A walk through computed changes to a minibinder for a DUF659 domain-containing protein

The target is the DUF659 domain-containing protein from Rhizophagus irregularis, and the sequence shown may be one domain of it.

Target sequence: MQSISNEDQQELEFLLDRAFYSTGIPFNTIDNENFQIFLKKACPSFKIPTQAATKNVLNKPPYFCLTSDGWSNINKEPLINYMITTPKPIFYKSVNTKKQSYNAENIAKGIEDVMIEAGINKFVAVITDNANNMKAAWRILKEKYPNKIFLGC

Starting binder, 94 residues: MSKKEKKYIKKRIRRRAMLYFRANALALAAEQLGEKKAVKFSEKIMKTPRAKKYVKKYVDIKMSGGNSSEKTDELLDEVQEFIEEEIEKLIKEQ

This is the structural model for those sequences.
Amino acid sequence: MQSISNEDQQELEFLLDRAFYSTGIPFNTIDNENFQIFLKKACPSFKIPTQAATKNVLNKPPYFCLTSDGWSNINKEPLINYMITTPKPIFYKSVNTKKQSYNAENIAKGIEDVMIEAGINKFVAVITDNANNMKAAWRILKEKYPNKIFLGC
Amino acid sequence: MSKKEKKYIKKRIRRRAMLYFRANALALAAEQLGEKKAVKFSEKIMKTPRAKKYVKKYVDIKMSGGNSSEKTDELLDEVQEFIEEEIEKLIKEQ
Repeated sequence: MQSISNEDQQELEFLLDRAFYSTGIPFNTIDNENFQIFLKKACPSFKIPTQAATKNVLNKPPYFCLTSDGWSNINKEPLINYMITTPKPIFYKSVNTKKQSYNAENIAKGIEDVMIEAGINKFVAVITDNANNMKAAWRILKEKYPNKIFLGC
Repeated sequence: MSKKEKKYIKKRIRRRAMLYFRANALALAAEQLGEKKAVKFSEKIMKTPRAKKYVKKYVDIKMSGGNSSEKTDELLDEVQEFIEEEIEKLIKEQ
């Protein structure tokens, strides 16, 4: 069998998310070469949700919304997952923010770096959580990008 | 899986649905309505009973496992149609 169904693909993505979630493994482990070799050996037809697989979708002309979801793994490591909505949500990357000062300036730069890397002009909006430091980061970003929308959810 | 872990995963999935649906509404509305109206629209539509029902359906699908990918795609199509209907109503009302 050279392929799996879309159903099997989504189930594997869900189980993988649960595994990272419950064990505290950083999600950026998904980009590790040895981890990918293991996954491809175990399930050759599984489309691993990596940054390279996402780039083909990002070359399309629709306008994007960047969403972020902050969480701590079981080891208390602070992680931010970045998703791009086109309108279907697509994983983009995970960033470990451990040991960085998590102030508004660093948050704003982190968000800006993701948008620039993926194509700044394609983003109409950024949606994050409602933390006070995140709200301060929006004000910094809005000064630089007055035509982009920044919200909390 | 522990009761605490299941509750946390369910809460995360619900938050993910809220983000995705509002982002979809905002992106679809921004081109047609402009920034200020699109922001208000995305906030208002998420408070509707239909949107809350779609969020609950998303959570139920993702928590069930099994055949979730096809059901998720069908739900996302329904959500997009709902959002487009509501945008069209606003355009006609102006």

Every structure here is modelled, and every verdict rests on computed judgments of the interface, not on measured affinities.

1. The first variant carries K36→E, a charge reversal on the binder's helix 2. It is computed to be neutral, so the starting design remains the current lead. Neither the old lysine nor the new glutamate has a steady contact with the target. Two other binder residues shift slightly: I9 gains a contact with the target's R18, and V39 loses one with I149. With no target residue close by, the reversed charge probably has little to act on.

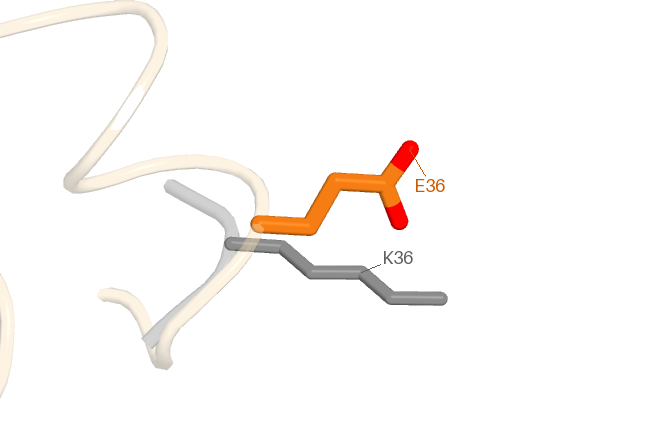
Close-up of K36→E, with the old side chain in gray and the new one in orange; no target residue, which would be blue, is close enough to be drawn. Each close-up shows one of several predicted models, with close polar atoms joined by dashes; the description keeps to bonds found in a majority of the models.

2. Next comes R16→Q, on helix 1 of the binder. Computed binding stays level, and the replacement is not carried forward. R16 forms a salt bridge with the target's D17. Q16 has no charge to offer and only brushes the target's D69. Since losing the salt bridge costs nothing visible in the prediction, that charge pair probably contributes little here.

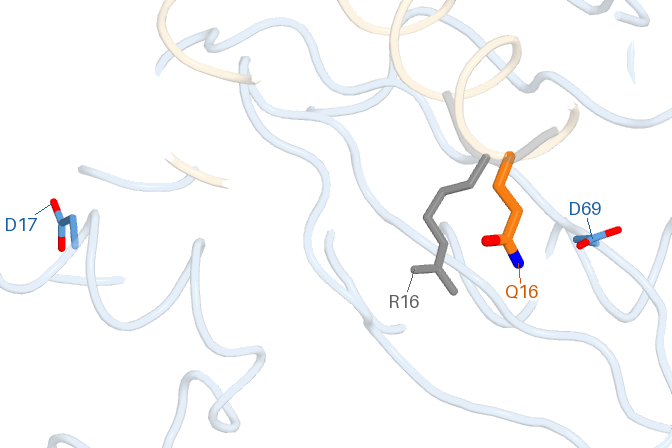
Close-up of R16→Q, with the target's D17 and D69.

3. The third variant has K62→N, on the binder's short helix 3. It comes out even with the current lead, which stays in place. K62 lies at the edge of the interface, just reaching the target's F14, and the shorter N62 has no steady contact. The whole binder also settles into a somewhat different pose, in which its E31 meets the target's Y63. That shift blurs the comparison, but position 62 seems too peripheral to matter much.

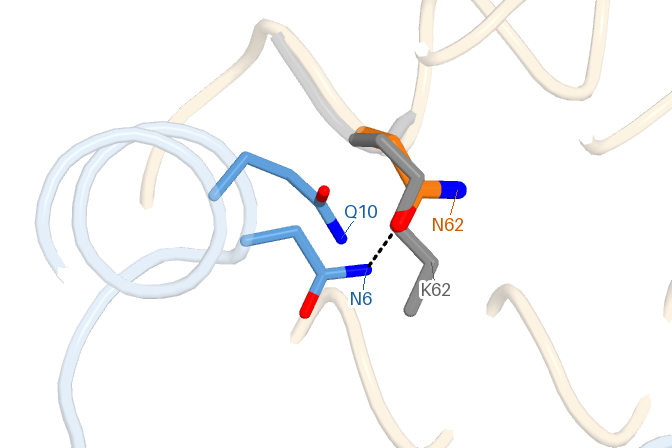
Close-up of K62→N, with the old binder laid onto the new pose and the target's N6 and Q10 drawn.

4. The same position is then changed to arginine, K62→R. This too is computed to be neutral, and the lead does not change. The positive charge is kept, and R62 makes the same marginal contact with the target's F14 as the lysine did. Elsewhere, binder V39 loses its contact with I149. Like has replaced like at the rim, so a level result is unsurprising.

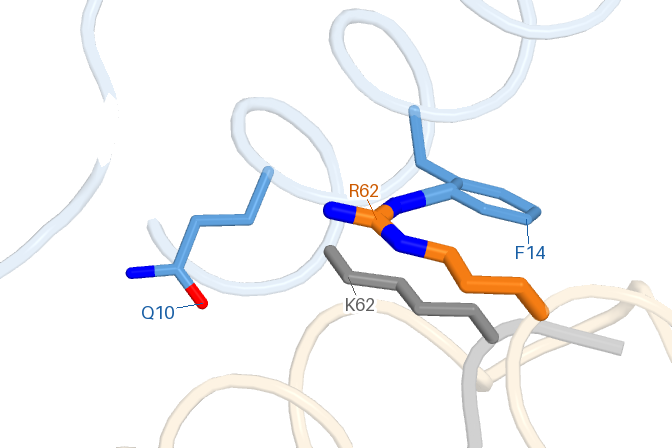
Close-up of K62→R, with the target's Q10 and F14.

5. A27→L enlarges a small side chain on helix 1. The variant comes out ahead in the prediction and becomes the current lead. A27 is only marginally in touch with the target's Y63, whereas L27 rests against F64, C65 and T85. The gain arrives even though binder R12 loses its salt bridge with the target's D69. A likely reason is size: leucine offers more nonpolar surface to this part of the target than alanine can.

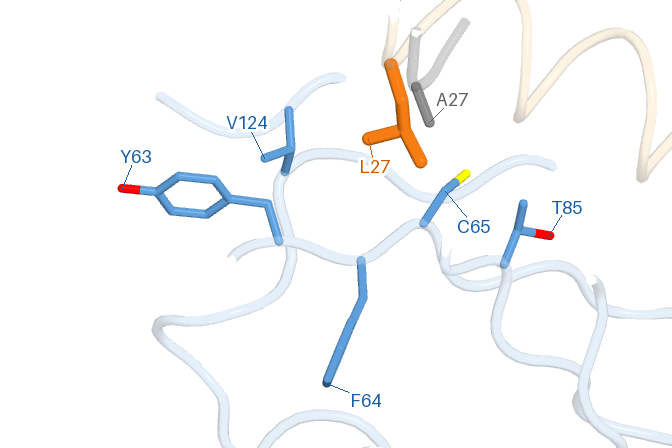
Close-up of A27→L, with the target's Y63, F64, C65, T85 and V124.

6. M1→Q alters the first residue of the binder, in a loop. The prediction shows no real change, and the lead with L27 is retained. M1 lies against the target's R18, while Q1 has no steady contact. The lost contact seems to be worth little, perhaps because a chain end is usually mobile.

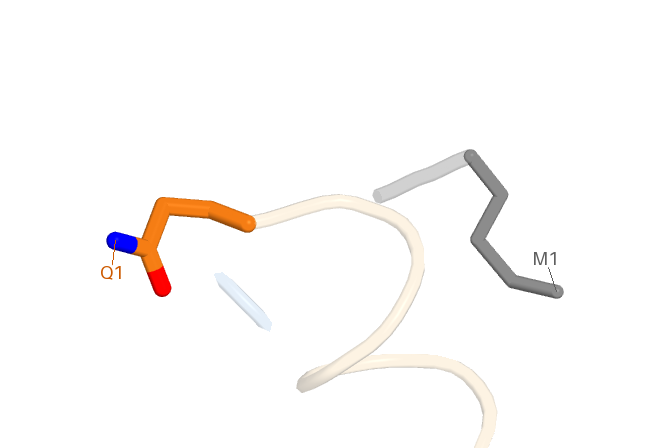
Close-up of M1→Q, with the old binder laid onto the new pose; no target residue is close enough to be drawn.

7. S68→N sits near the start of the binder's helix 4. It is computed to be neutral and is set aside. Neither side chain has a steady contact with the target. In this model binder R12 regains its salt bridge with the target's D69, yet the overall standing does not move. Swapping one small polar residue for another, away from the target, gives little reason to expect more.

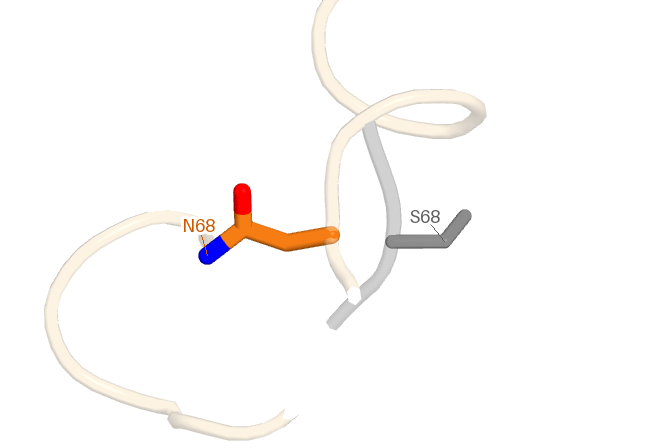
Close-up of S68→N, with the old binder laid onto the new pose; no target residue is close enough to be drawn.

8. Two replacements on helix 1 come together: A23→L and L27→M. Computed binding goes down by a large margin, and the lead stands. In the lead, A23 lies against the target's C65 and T85, and L27 covers F64, C65 and T85. The prediction no longer settles on a trustworthy pose for the variant, so its new contacts cannot be read. The larger L23 may be too bulky for a spot that alanine fills, but the pair was not separated, so neither replacement can be blamed alone.

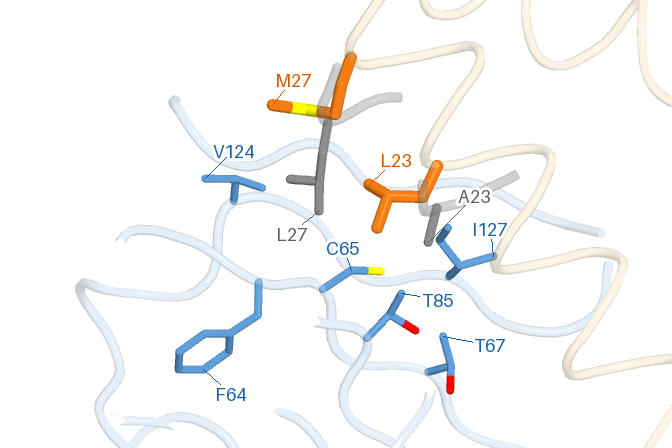
Close-up of A23→L and L27→M, with the target's F64, C65, T67, T85, V124 and I127.

9. L19→K puts a charged residue where a nonpolar one lies in the interface. It is computed to be favorable, and K19 joins the current lead. L19 packs against the target's T67, D69, I127 and C153. K19 still lies along T67, I127 and C153, adds T128, hydrogen-bonds to the backbone of S68 and forms a salt bridge with D69. Binder R15 gives up its own salt bridge with D69. Lysine's long chain can plausibly keep the packing while its charge sits near an acidic residue, though the contacts do not show which matters more.

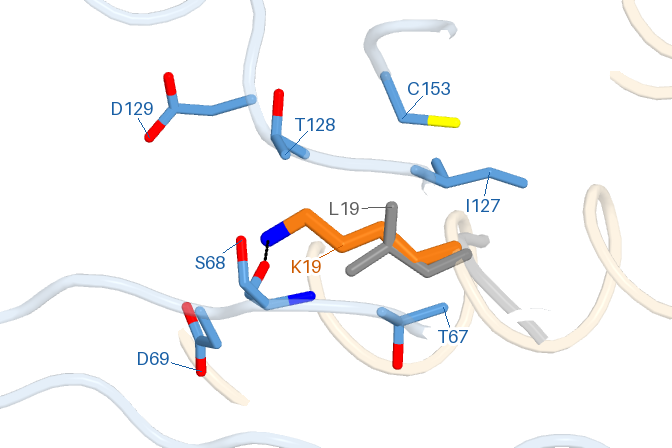
Close-up of L19→K, with the target's T67, S68, D69, I127, T128, D129 and C153.

10. L26→E is another helix 1 change from nonpolar to charged. This one is expected to hurt, and badly, so it is dropped. L26 packs against the target's I149 and L151. With glutamate there, the model finds no pose it can trust. A negative charge facing two greasy side chains, with no positive partner seen beside them, is a reasonable explanation.

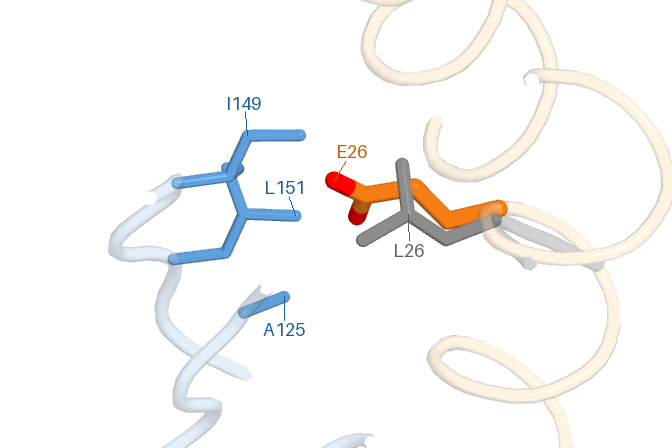
Close-up of L26→E, with the variant laid onto the earlier design's pose and the target's A125, I149 and L151 drawn.

11. R16→M and R22→F are made together, both removing positive charge from helix 1. The variant comes out behind in the prediction, and the lead is kept. M16 loses the salt bridge with the target's D17 and merely grazes D69. F22 still packs against I127, L151 and C153, as R22 did, but it cannot make R22's hydrogen bond to the backbone of G152. That loss may contribute. The pose also shifts, however, and contacts made by Y8, V39 and S69 of the binder disappear, so the two replacements cannot be told apart.

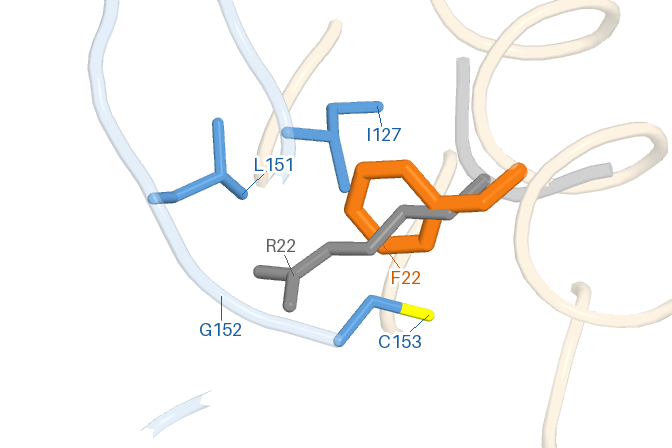
Close-up of R22→F, with the target's I127, L151, G152 and C153.

12. K19→L is paired with G66→E, a loop change. Together they are computed to be unfavorable, and K19 stays in the lead. L19 keeps T67, I127 and C153 of the target but loses T128, the hydrogen bond to the backbone of S68 and the salt bridge with D69. G66 is only marginally near the target's E11, and E66 has no steady contact. The setback agrees with the earlier gain from L19→K, but G66→E may share in it.

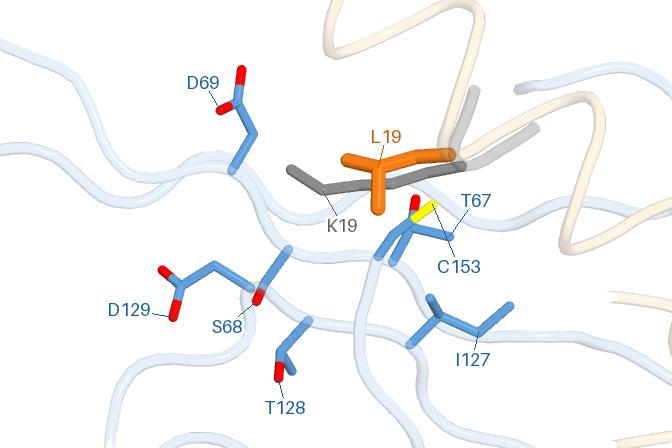
Close-up of K19→L, with the target's T67, S68, D69, I127, T128, D129 and C153.

13. K19→M tests the same position alone, with a long side chain that has no charge. Computed binding is essentially unchanged, so the lead keeps its lysine. M19 packs against the target's T67, I127, T128, D129 and C153, while the salt bridge and hydrogen bond are gone. The pose moves, and Y8, I9 and N24 of the binder each lose a contact. Methionine's long, flexible, nonpolar chain may make up in packing what it lacks in charge.

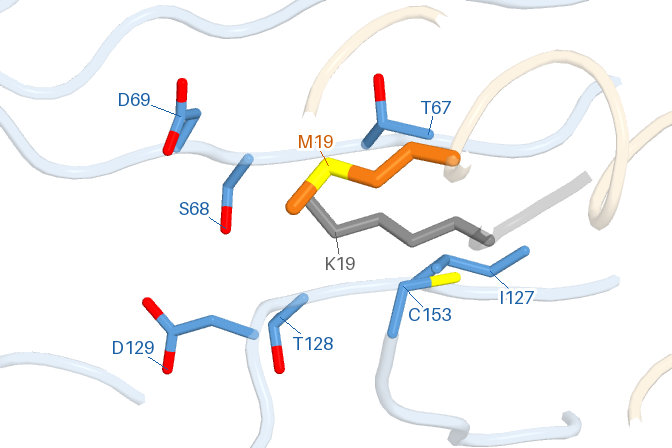
Close-up of K19→M, with the target's T67, S68, D69, I127, T128, D129 and C153.

14. L76→W places a large aromatic residue on helix 4. The variant is computed to be favorable and becomes the current lead. L76 packs on the target's K88, and W76 covers both K88 and P89. Nearby, binder N24 now hydrogen-bonds to the backbone of P87, and L27 reaches Y63 and P87, although D73 loses its salt bridge with K88. Tryptophan's broad surface probably suits this proline and the lysine beside it.

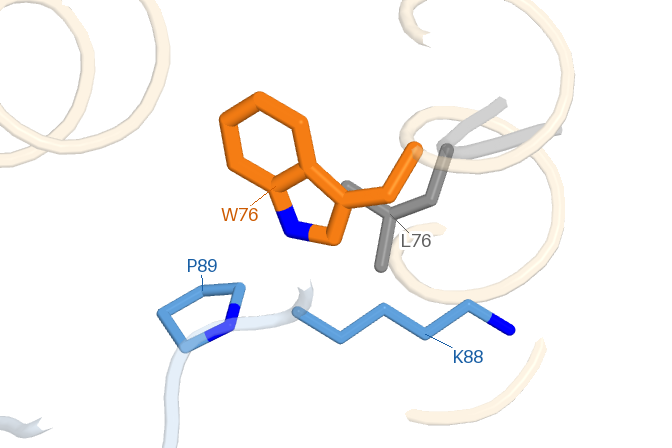
Close-up of L76→W, with the target's K88 and P89.

15. Y20→L trades an aromatic residue on helix 1 for a smaller, fully nonpolar one. Computed binding goes up, and L20 is carried forward. Y20 packs on the target's M83 and P89; L20 keeps both and adds T67. Binder D73 recovers its salt bridge with K88, while L27 loses P87. Leucine, with no hydroxyl group to accommodate, may simply fit this mostly nonpolar patch better.

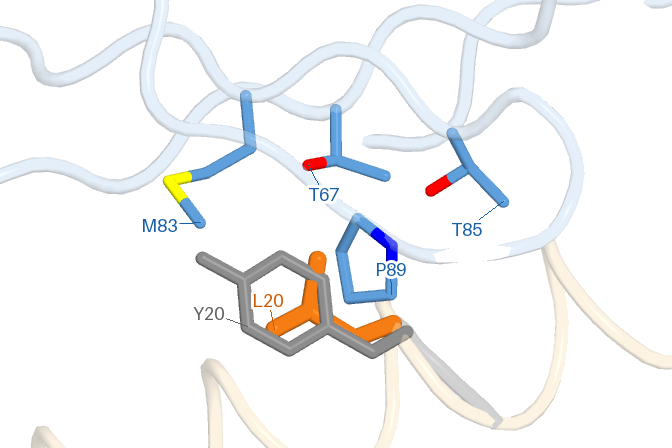
Close-up of Y20→L, with the target's T67, M83, T85 and P89.

16. R16→Q returns, now together with A30→I, also on helix 1. The pair is expected to help, and both replacements enter the lead. In this lead R16 forms a salt bridge with the target's D69; Q16 packs against D69 without a charge. A30 has no steady contact, while I30 comes just within reach of V124 and I149. The added nonpolar bulk at position 30 may help, but no variant isolates it. R16→Q alone was neutral, though in a different background, so the credit stays shared.

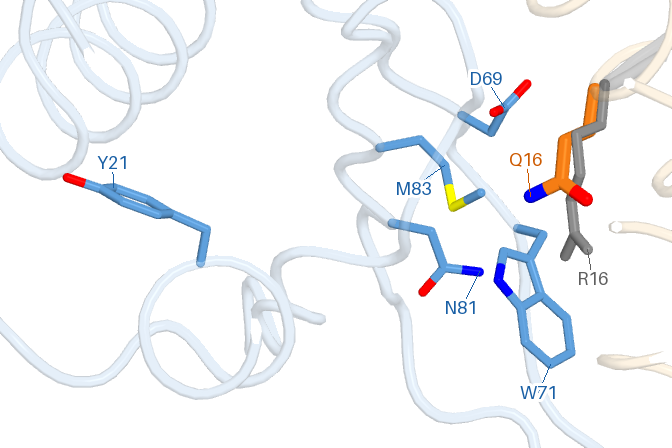
Close-up of R16→Q, with the target's Y21, D69, W71, N81 and M83.

17. R22→K keeps the positive charge on helix 1. It is computed to be neutral, and R22 stays. K22 holds on to the target's I127 and C153 and to the hydrogen bond with the backbone of G152, losing only L151. Both side chains are long and positively charged, which probably explains why they are interchangeable here.

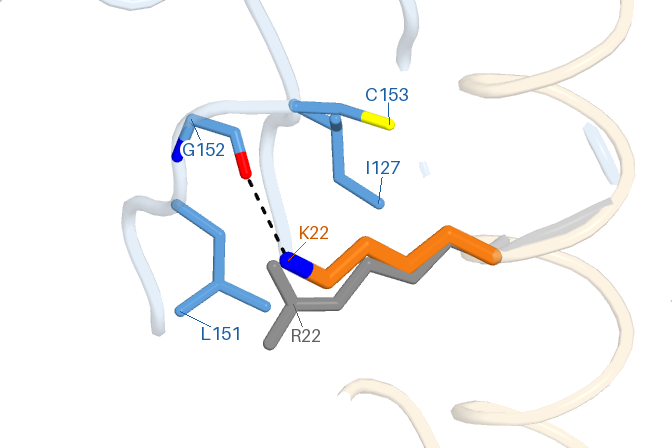
Close-up of R22→K, with the target's I127, L151, G152 and C153.

The overall best is therefore the lead from the sixteenth variant, with Q16, K19, L20, L27, I30 and W76. It is predicted to be far better than the starting design.

Final binder: MSKKEKKYIKKRIRRQAMKLFRANALLLAIEQLGEKKAVKFSEKIMKTPRAKKYVKKYVDIKMSGGNSSEKTDELWDEVQEFIEEEIEKLIKEQ

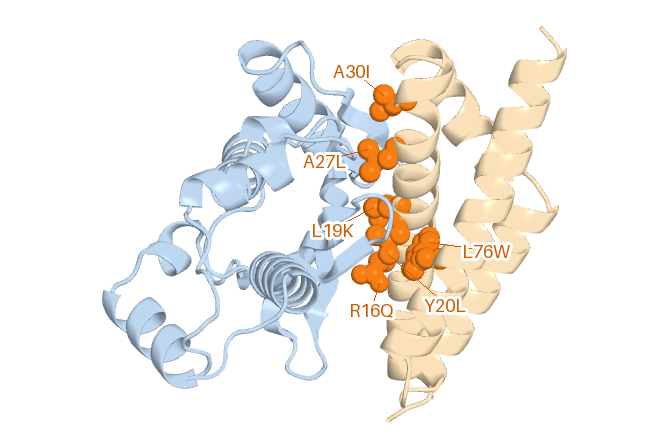
The whole final complex, with the target in pale blue, the binder in pale orange, and the side chains that differ from the start as orange spheres.

What this target wants from a binder, as far as the predictions favor anything, is one well-fitted helix with support from helix 4. At position 27, leucine is favored over alanine, covering the target's Y63, F64, C65, T85 and P87. Position 20 also favors leucine, against T67, M83 and P89. Position 26 needs to stay nonpolar; glutamate there is strongly disfavored. Position 19 wants a long, flexible side chain: lysine and methionine come out alike, and lysine beats leucine. At position 22, arginine and lysine serve equally well beside the backbone of G152. On helix 4, tryptophan at 76 covers K88 and P89, while D73 and D77 form salt bridges with K88.

Other lessons are less certain. Keeping alanine at 23 is prudent, but its larger replacement was tried only alongside another change. Phenylalanine at 22 and isoleucine at 30 were likewise never tested alone. Changes at positions 1, 36, 62 and 68, where contact is slight or absent, are predicted to make little difference. The main thing to avoid is a charge set against the nonpolar I149 and L151.